The starting design is an 87-residue minibinder against a Fido domain-containing protein, with a highly charged N-terminal loop followed by two helices.

Target: MTDSTDPAPRITDLSSIEPENFKFRNTQFLRADGHHYDNPHDESFLEQRKEIWRVRNGDLERVLEEFPTDRPLPEQCALWIHALVGKHFFPDANHRTAIVTLRKLLRDNGMEPGEWSTERVKRVRAESHDVRREIPPIHLDGLYEKDELYRVWLQFFGEVLPEEYR

Starting design: KKKKKDDDDDDDEFEKLEEPLDKIDDAFVKIFRLVSKSGDPEAREEFLKFFDDVLKKIDSANPEELKKLKSILEDLIDLLEEKRKKK

Predicted complex (target, then binder):
């Protein structure tokens, strides 16, 4: 059953992601990077986990509540990455957390994101880090800004999303 | 050299397991919220320690093992919900 009168699908339902979804996933990446509670020499993991769980749920709720549901999917995806990477809520793994939570959000909205080339993801993440460094912190505090960080990711999503979702 | 963990070198692995891990995350969120509703900060900390122990199992888990873990977490959710009904 296809709906020929509707535009391409969009993210319209964010209820499947809670603030703790970001925190649990970010903690998993931190541990995958080799930080363990059982390692007495890894005091940084305990401190980083504390930092993750100190992130205010209200700030993460604002990401979810203010997310624009009325824009084309590639713009939505770029804005999601911008919100998490630009704000840099977590001490580490902000790109990975943003990417996997975006892919979850797409699936929860009935879309299949497909495979994104490993090489291409690595390149866009490196470019994302570089351009973020050049944006003044005051401008990174805004949610859903259309700056160079947004544009890097918009180009990426314009290329990797299935054509039917654009 | 090793500073670029955000860009990181673990290119393929998280994509293979992302759907099972998303379901595990959802179970964690339900448990955490049930524990948090008790208002007991010790219970929240004990859950976070439990979560850290479960992460050790996730490090080397295959999809079948993640499915079993999800089932265990769902049983815990049911137990916590039953305990609250007794209040």
């Amino acid at each position: 059953m296809t709906d020929s009168t509707d535009p391409a699908p969009r993210i319209t339902d964010l209820s499947s992601i809670e603030p703790e979804n970001f925190k649990f996933r970010n903690t998993q990446f931190l541990r995958a990077d080799g930080h363990h509670y059982d390692n007495p020499h890894d005091e940084s993991f305990l401190e980083q986990r504390k930092e993750i769980w100190r992130v205010r749920n209200g700030d993460l709720e604002r990401v979810l509540e203010e997310f624009p549901t009325d824009r084309p999917l590639p713009e939505q995806c770029a804005l999601w990455i911008h919100a998490l990477v630009g704000k840099h809520f977590f001490p580490d793994a902000n790109h990975r957390t943003a990417i996997v939570t975006l892919r979850k959000l797409l699936r929860d909205n009935g879309m299949e994101p497909g495979e994104w080339s490993t090489e291409r993801v690595k390149r866009v993440r490196a470019e994302s880090h570089d351009v973020r460094r050049e944006i003044p912190p005051i401008h990174l505090d805004g949610l859903y800004e259309k700056d160079e960080l947004y544009r890097v990711w918009l180009q990426f999503f314009g290329e990797v999303l299935p054509e039917e979702y654009r | 050299k090793k500073k670029k963990k955000d860009d990181d070198d673990d290119d393929d692995e998280f994509e293979k397991l992302e759907e099972p891990l998303d379901k595990i995350d959802d179970a964690f969120v339900k448990i955490f919220r049930l524990v948090s509703k008790s208002g007991d900060p010790e219970a929240r900390e004990e859950f976070l320690k439990f979560f850290d122990d479960v992460l050790k199992k996730i490090d080397s888990a295959n999809p079948e093992e993640l499915k079993k873990l999800k089932s265990i977490l769902e049983d815990l959710i049911d137990l916590l919900e039953e305990k609250r009904k007794k209040k």

Both helices lie against a mostly helical surface. Binder Phe28, Val29, Phe32, Phe47 and Phe51 gather around target Phe24, while binder Phe32 and Leu48 meet target Trp53. Acidic binder side chains pair with target Arg25, Arg103, Lys104 and Arg107 along helix 1, and with target Arg31 and Arg49 along helix 2. All structures and outcomes here are computational predictions, not laboratory measurements.

## Round 1

F32Y/L55N ranks better and becomes the current lead. In helix 1, binder Tyr32 keeps its predecessor's contacts with target Glu20, Phe24 and Trp53, adding a hydroxyl that may suit this partly polar spot. In helix 2, binder Asn55 retains target Gln28 but leaves Arg31, and binder Leu48 now reaches target Phe24. Either swap could be responsible.

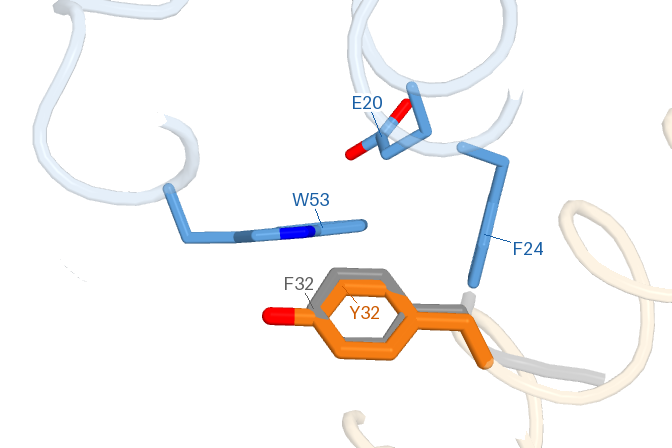
F32Y, with the old side chain in gray, the new in orange, and target Glu20, Phe24 and Trp53 in blue. These views use one predicted model apiece and draw its polar contacts as dashes; the description keeps to bonds found in a majority of the models.

## Round 2

K5R/D6E ranks about the same, so the lead stays. Both loop swaps preserve charge. The pose shifts, both positions move away from target Asp92, and binder Phe14 loses target Val100, with no evident net cost.

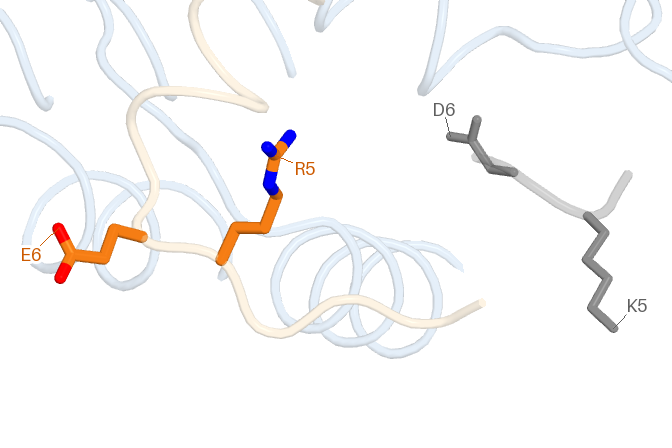
K5R/D6E, with the old binder laid onto the new pose and no target residue close enough to draw.

## Round 3

D26T/F28W is predicted to bind far worse. In helix 1, binder Asp26 hydrogen-bonds to target Asn21 and forms a salt bridge with Lys104, whereas neutral threonine only grazes them. Binder Trp28 still rests against target Phe24. The lost polar bonds are a plausible cause, though the larger ring may contribute.

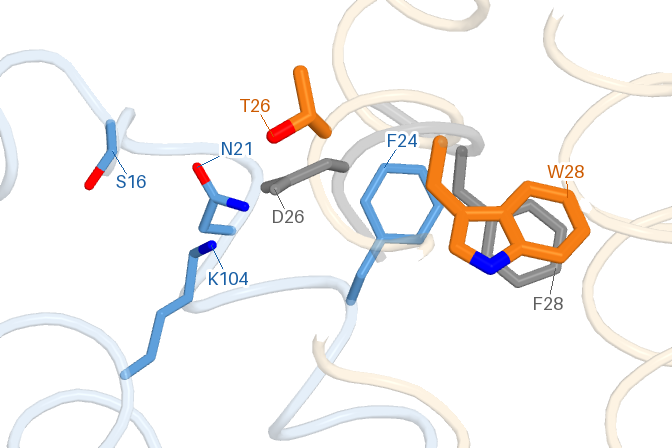
D26T/F28W beside target Ser16, Asn21, Phe24 and Lys104.

## Round 4

With D6W/F28M, the design ranks lower. Binder position 6 trades its place near the like-charged target Asp92 for contact with Ala32, and binder Met28 keeps target Phe24. However, the pose moves and binder Tyr32 and Leu48 both lose that ring, suggesting a looser hydrophobic cluster.

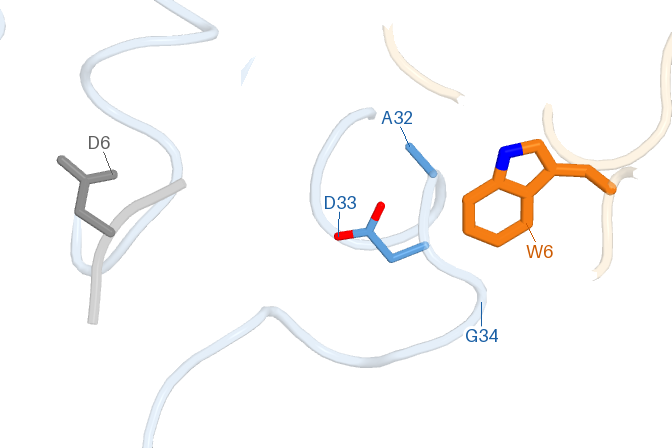
D6W near target Ala32, Asp33 and Gly34, with the old binder laid onto the new pose.

## Round 5

K4F/D11W leaves the ranking essentially unchanged and is not kept. Binder Phe4 touches target Asp92, as the lysine did. Loop position 11, previously without a stable partner, now lays its tryptophan against target Ile99, Val100, Thr118 and Val121. The contacts do not explain why this added packing brings no gain.

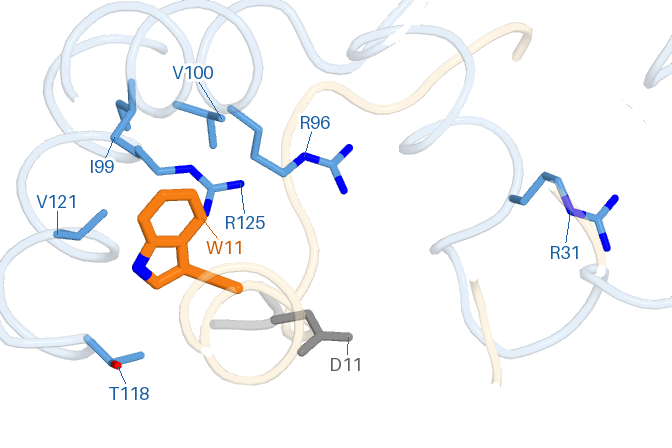
D11W among target residues including Ile99, Val100, Thr118 and Val121.

## Round 6

K4V/D26G ranks far worse than the current lead. Binder Val4 loses target Asp92, and binder Gly26 has no side chain to offer target Asn21 or Lys104. Glycine may also loosen helix 1, where binder Glu19 and Asp25 lose bonds to target Arg107 and Gln28. A second large drop on replacing binder Asp26 points to that residue, without isolating it.

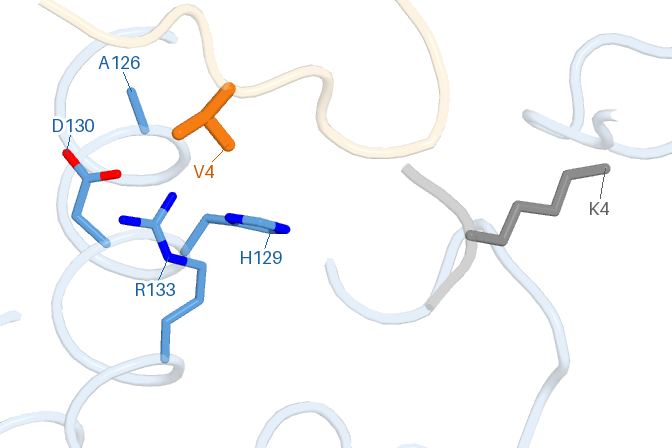
K4V with target Ala126, His129, Asp130 and Arg133, the old binder laid onto the new pose.

## Round 7

L21Y/F28M ranks far lower. In helix 1, binder Tyr21 only brushes target Arg25 and Gln28, much as leucine brushed Arg25. Binder Met28 holds target Phe24, but binder Leu48 again loses it. These modest changes do not account for so large a drop.

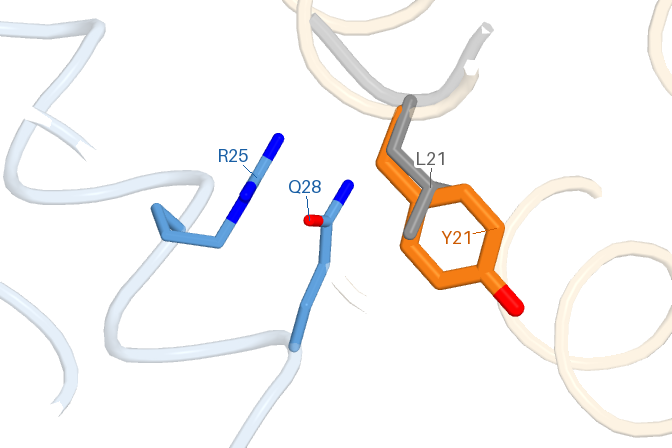
L21Y beside target Arg25 and Gln28.

## Round 8

D8K/D25N comes out about level, and the lead is unchanged. Binder position 8 has no lasting contact with either charge. In helix 1, binder Asn25 gives up the salt bridge to target Arg25 but keeps the hydrogen bond to Gln28, which binder Asn55 now bonds too. The charge at binder position 25 therefore seems dispensable here.

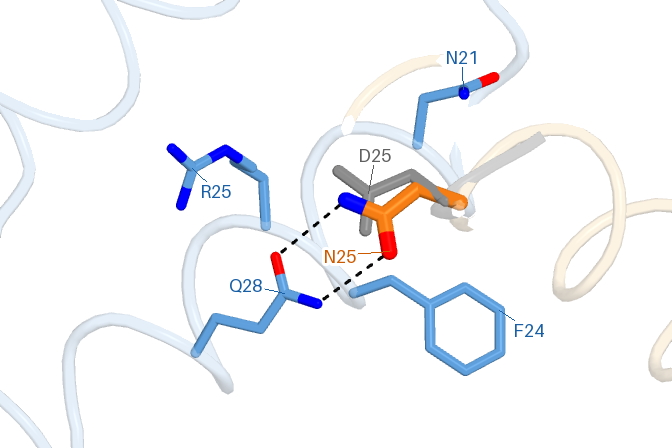
D25N with target Asn21, Phe24, Arg25 and Gln28.

## Round 9

Predicted binding is far worse for F28Y/F51L. Binder Phe51 in helix 2 spans target Phe24, Thr27 and Gln28, while the smaller leucine reaches only Phe24. Binder Tyr28 stays on that ring, and binder Asp25 loses its bond to target Gln28. Reduced coverage may be the cause, although the new hydroxyl could also be unwelcome in the cluster.

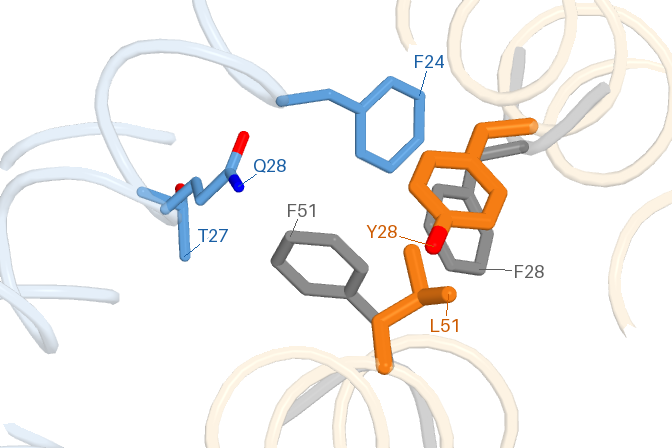
F28Y/F51L against target Phe24, Thr27 and Gln28.

## Round 10

E15H/L48K ranks on a par with the lead and is set aside. Binder loop position 15 remains peripheral. Binder Lys48 gives up leucine's contacts with target Phe24 and Trp53, and binder Glu45 loses target Arg49. In the shifted pose, binder Asp12 pairs with target Lys122 and binder Phe14 gains target Arg96 and Val121, which may compensate.

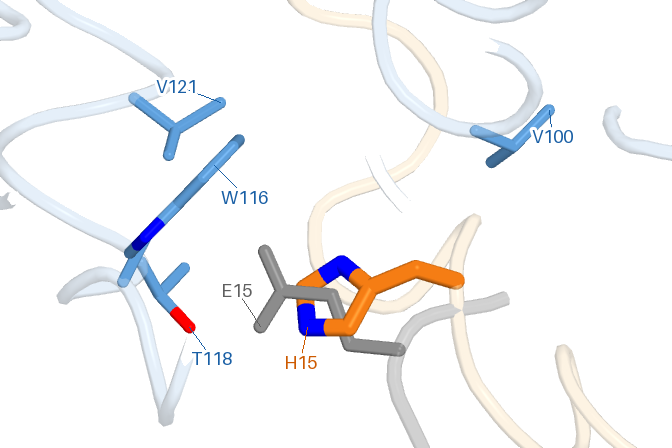
E15H near target Val100, Trp116, Thr118 and Val121.

## Round 11

D7I/L48V ranks worse. Binder Ile7 loses a glancing contact with target Arg125, and the short binder Val48 misses target Phe24 and Trp53. The salt bridge from binder Glu45 to target Arg49 also goes. The helix 2 losses resemble those of round 10, but here no new loop contacts appear, which may explain the difference.

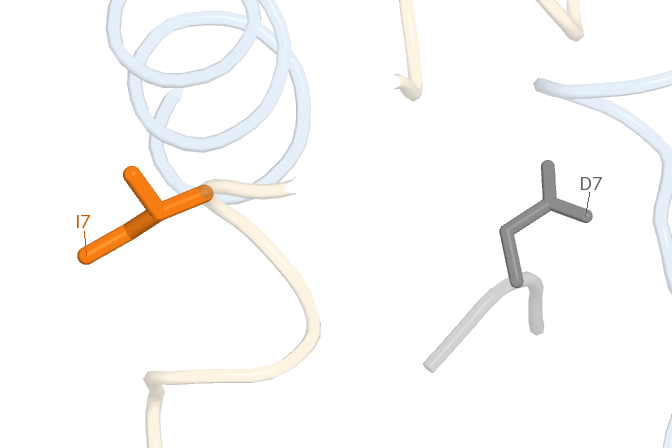
D7I, with the old binder laid onto the new pose and no target residue within drawing range.

## Round 12

D8E/D53S makes little difference to the ranking, so the lead stands. Binder Glu8 just reaches target Arg125, while binder Ser53 drops the aspartate's hydrogen bond to target His41. That bond from helix 2 appears optional.

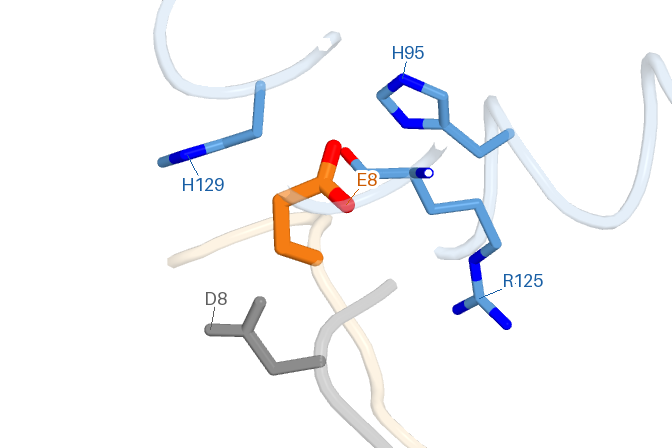
D8E near target His95, Arg125 and His129.

## Round 13

K1Y/R33W is predicted to bind about as well as the lead, which stays. Binder Tyr1 skims target Arg133. In helix 1, replacing binder Arg33 removes salt bridges to target Glu18 and Glu20, and the tryptophan finds no stable partner as the pose shifts. Those bridges may add little, as is common where water competes for charged groups.

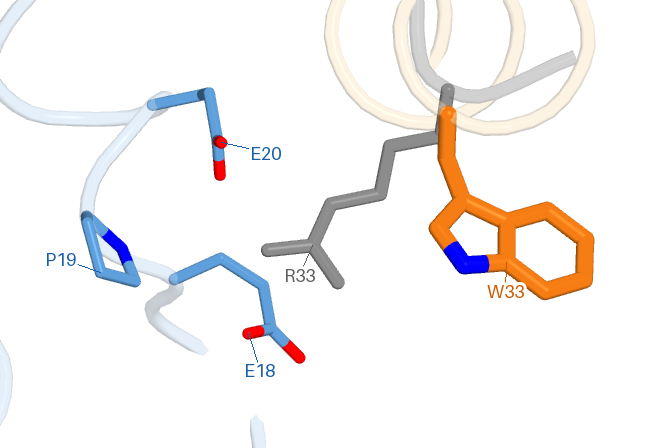
R33W beside target Glu18, Pro19 and Glu20.

## Round 14

K2F/E15Q ranks higher and is carried forward as the current lead. Binder Phe2, like the lysine before it, has no lasting target contact. Binder Gln15 lightly touches target Ile99, Arg103 and Trp116, where glutamate grazed Trp116 and Thr118. Elsewhere, binder Asp11 gains a salt bridge to target Arg96 and a backbone hydrogen bond to Arg125. Either swap may thus act indirectly, by changing how the loop settles.

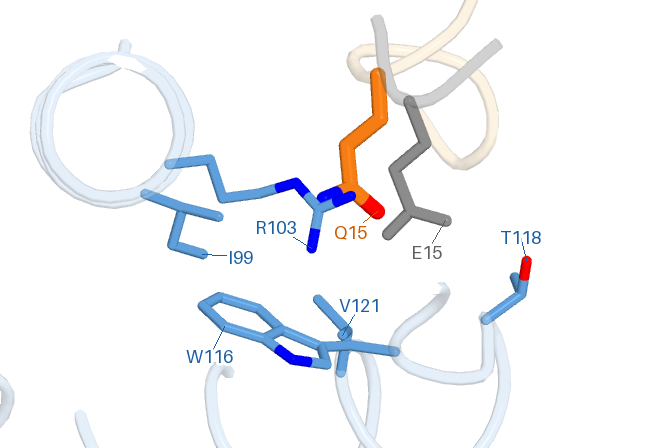
E15Q with target residues including Ile99, Arg103, Trp116 and Thr118.

## Round 15

Against the new lead, E19M/D59L ranks lower. Binder Met19 still lies along target Arg107 but cannot form glutamate's salt bridge. In helix 2, binder Leu59 settles against target Ala32, which aspartate only brushed. The pose shifts and binder Asp11 loses its new bonds, so lost polar contacts seem to outweigh the added packing.

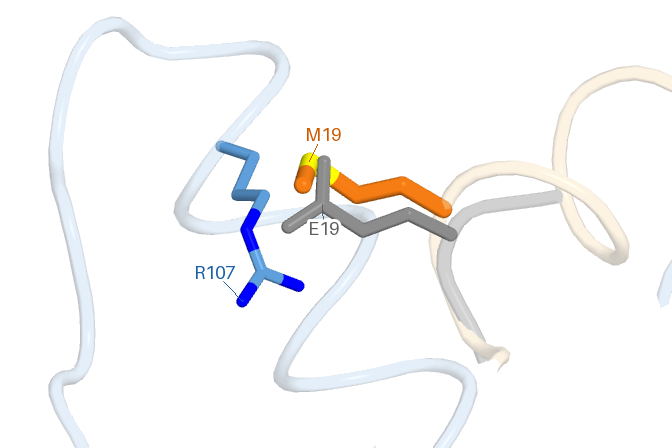
E19M beside target Arg107.

## Round 16

E18K/E19Y is predicted to bind worse. The two binder glutamates in helix 1 pair with target Arg107, and binder Glu18 also engages target Arg103 and, through its backbone, Arg25. Neither replacement holds a contact, and binder Asp11 again loses its partners. Putting a positive and a neutral side chain opposite arginines probably spoils the charge match.

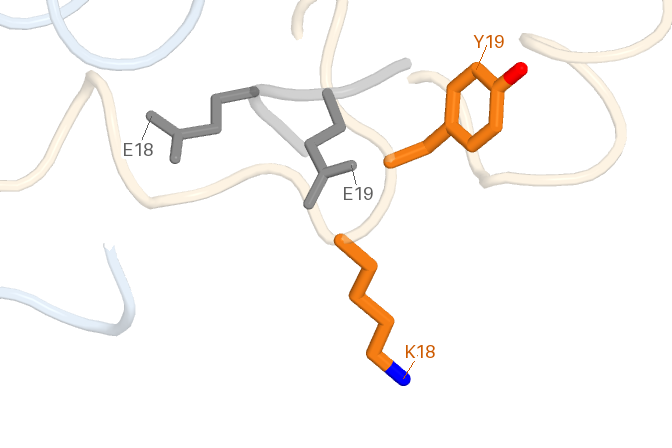
E18K/E19Y, with the old binder laid onto the new pose and no target residue near enough to show.

## Round 17

D6T/D52E ranks below the current lead. Binder Thr6 leaves target Asp92 and grazes Asp38. In helix 2, the longer binder Glu52 keeps aspartate's contacts with target Phe45 and Arg49, salt bridge included. These local contacts do not explain the drop, though binder Asp11 and Phe14 both losing target Arg125 may contribute.

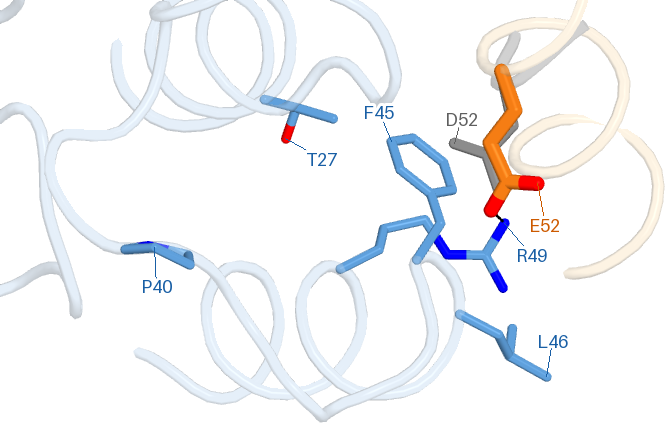
D52E among target residues including Pro40, Phe45 and Arg49.

## The final design and what the target wants

The best design overall comes from round 14. It carries K2F/E15Q/F32Y/L55N, ranks better than the start and has a confidently predicted interface.

Final sequence: KFKKKDDDDDDDEFQKLEEPLDKIDDAFVKIYRLVSKSGDPEAREEFLKFFDDVNKKIDSANPEELKKLKSILEDLIDLLEEKRKKK

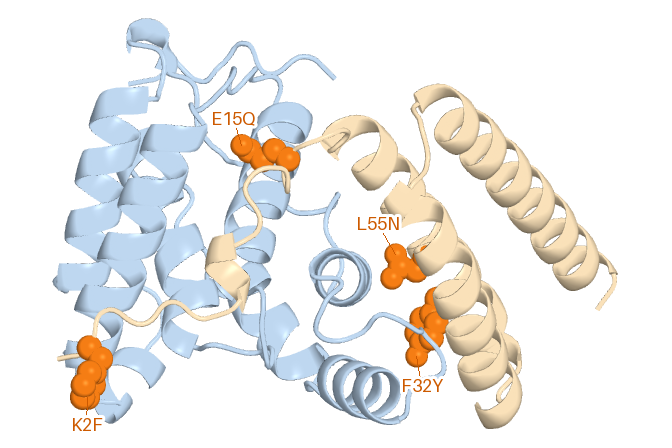
The final complex, with the target in pale blue, the binder in pale orange and the K2F/E15Q/F32Y/L55N side chains as orange spheres.

The predictions favor a hydrophobic cluster around target Phe24 and Trp53, built from binder Phe28, Val29, Tyr32, Phe47, Leu48 and Phe51. Phenylalanine is the safest choice at binder positions 28 and 51: every design replacing either ranks lower, though always with a second swap present.

They also favor acids facing the target's basic residues, above all binder Asp26 at target Asn21 and Lys104, then binder Glu18 and Glu19 at target Arg103 and Arg107. The charges at binder positions 25, 33 and 53 look more negotiable. In the loop, binder Phe14 covers a patch including target Phe29, Ile99 and Val100, while binder Asp11 engages target Arg96 and Arg125.

On these predictions, avoid removing the acids at binder positions 18, 19 and 26, reshaping the aromatic cluster at 28 and 51, or counting on extra hydrophobic bulk in the loop to help simply because it touches the target.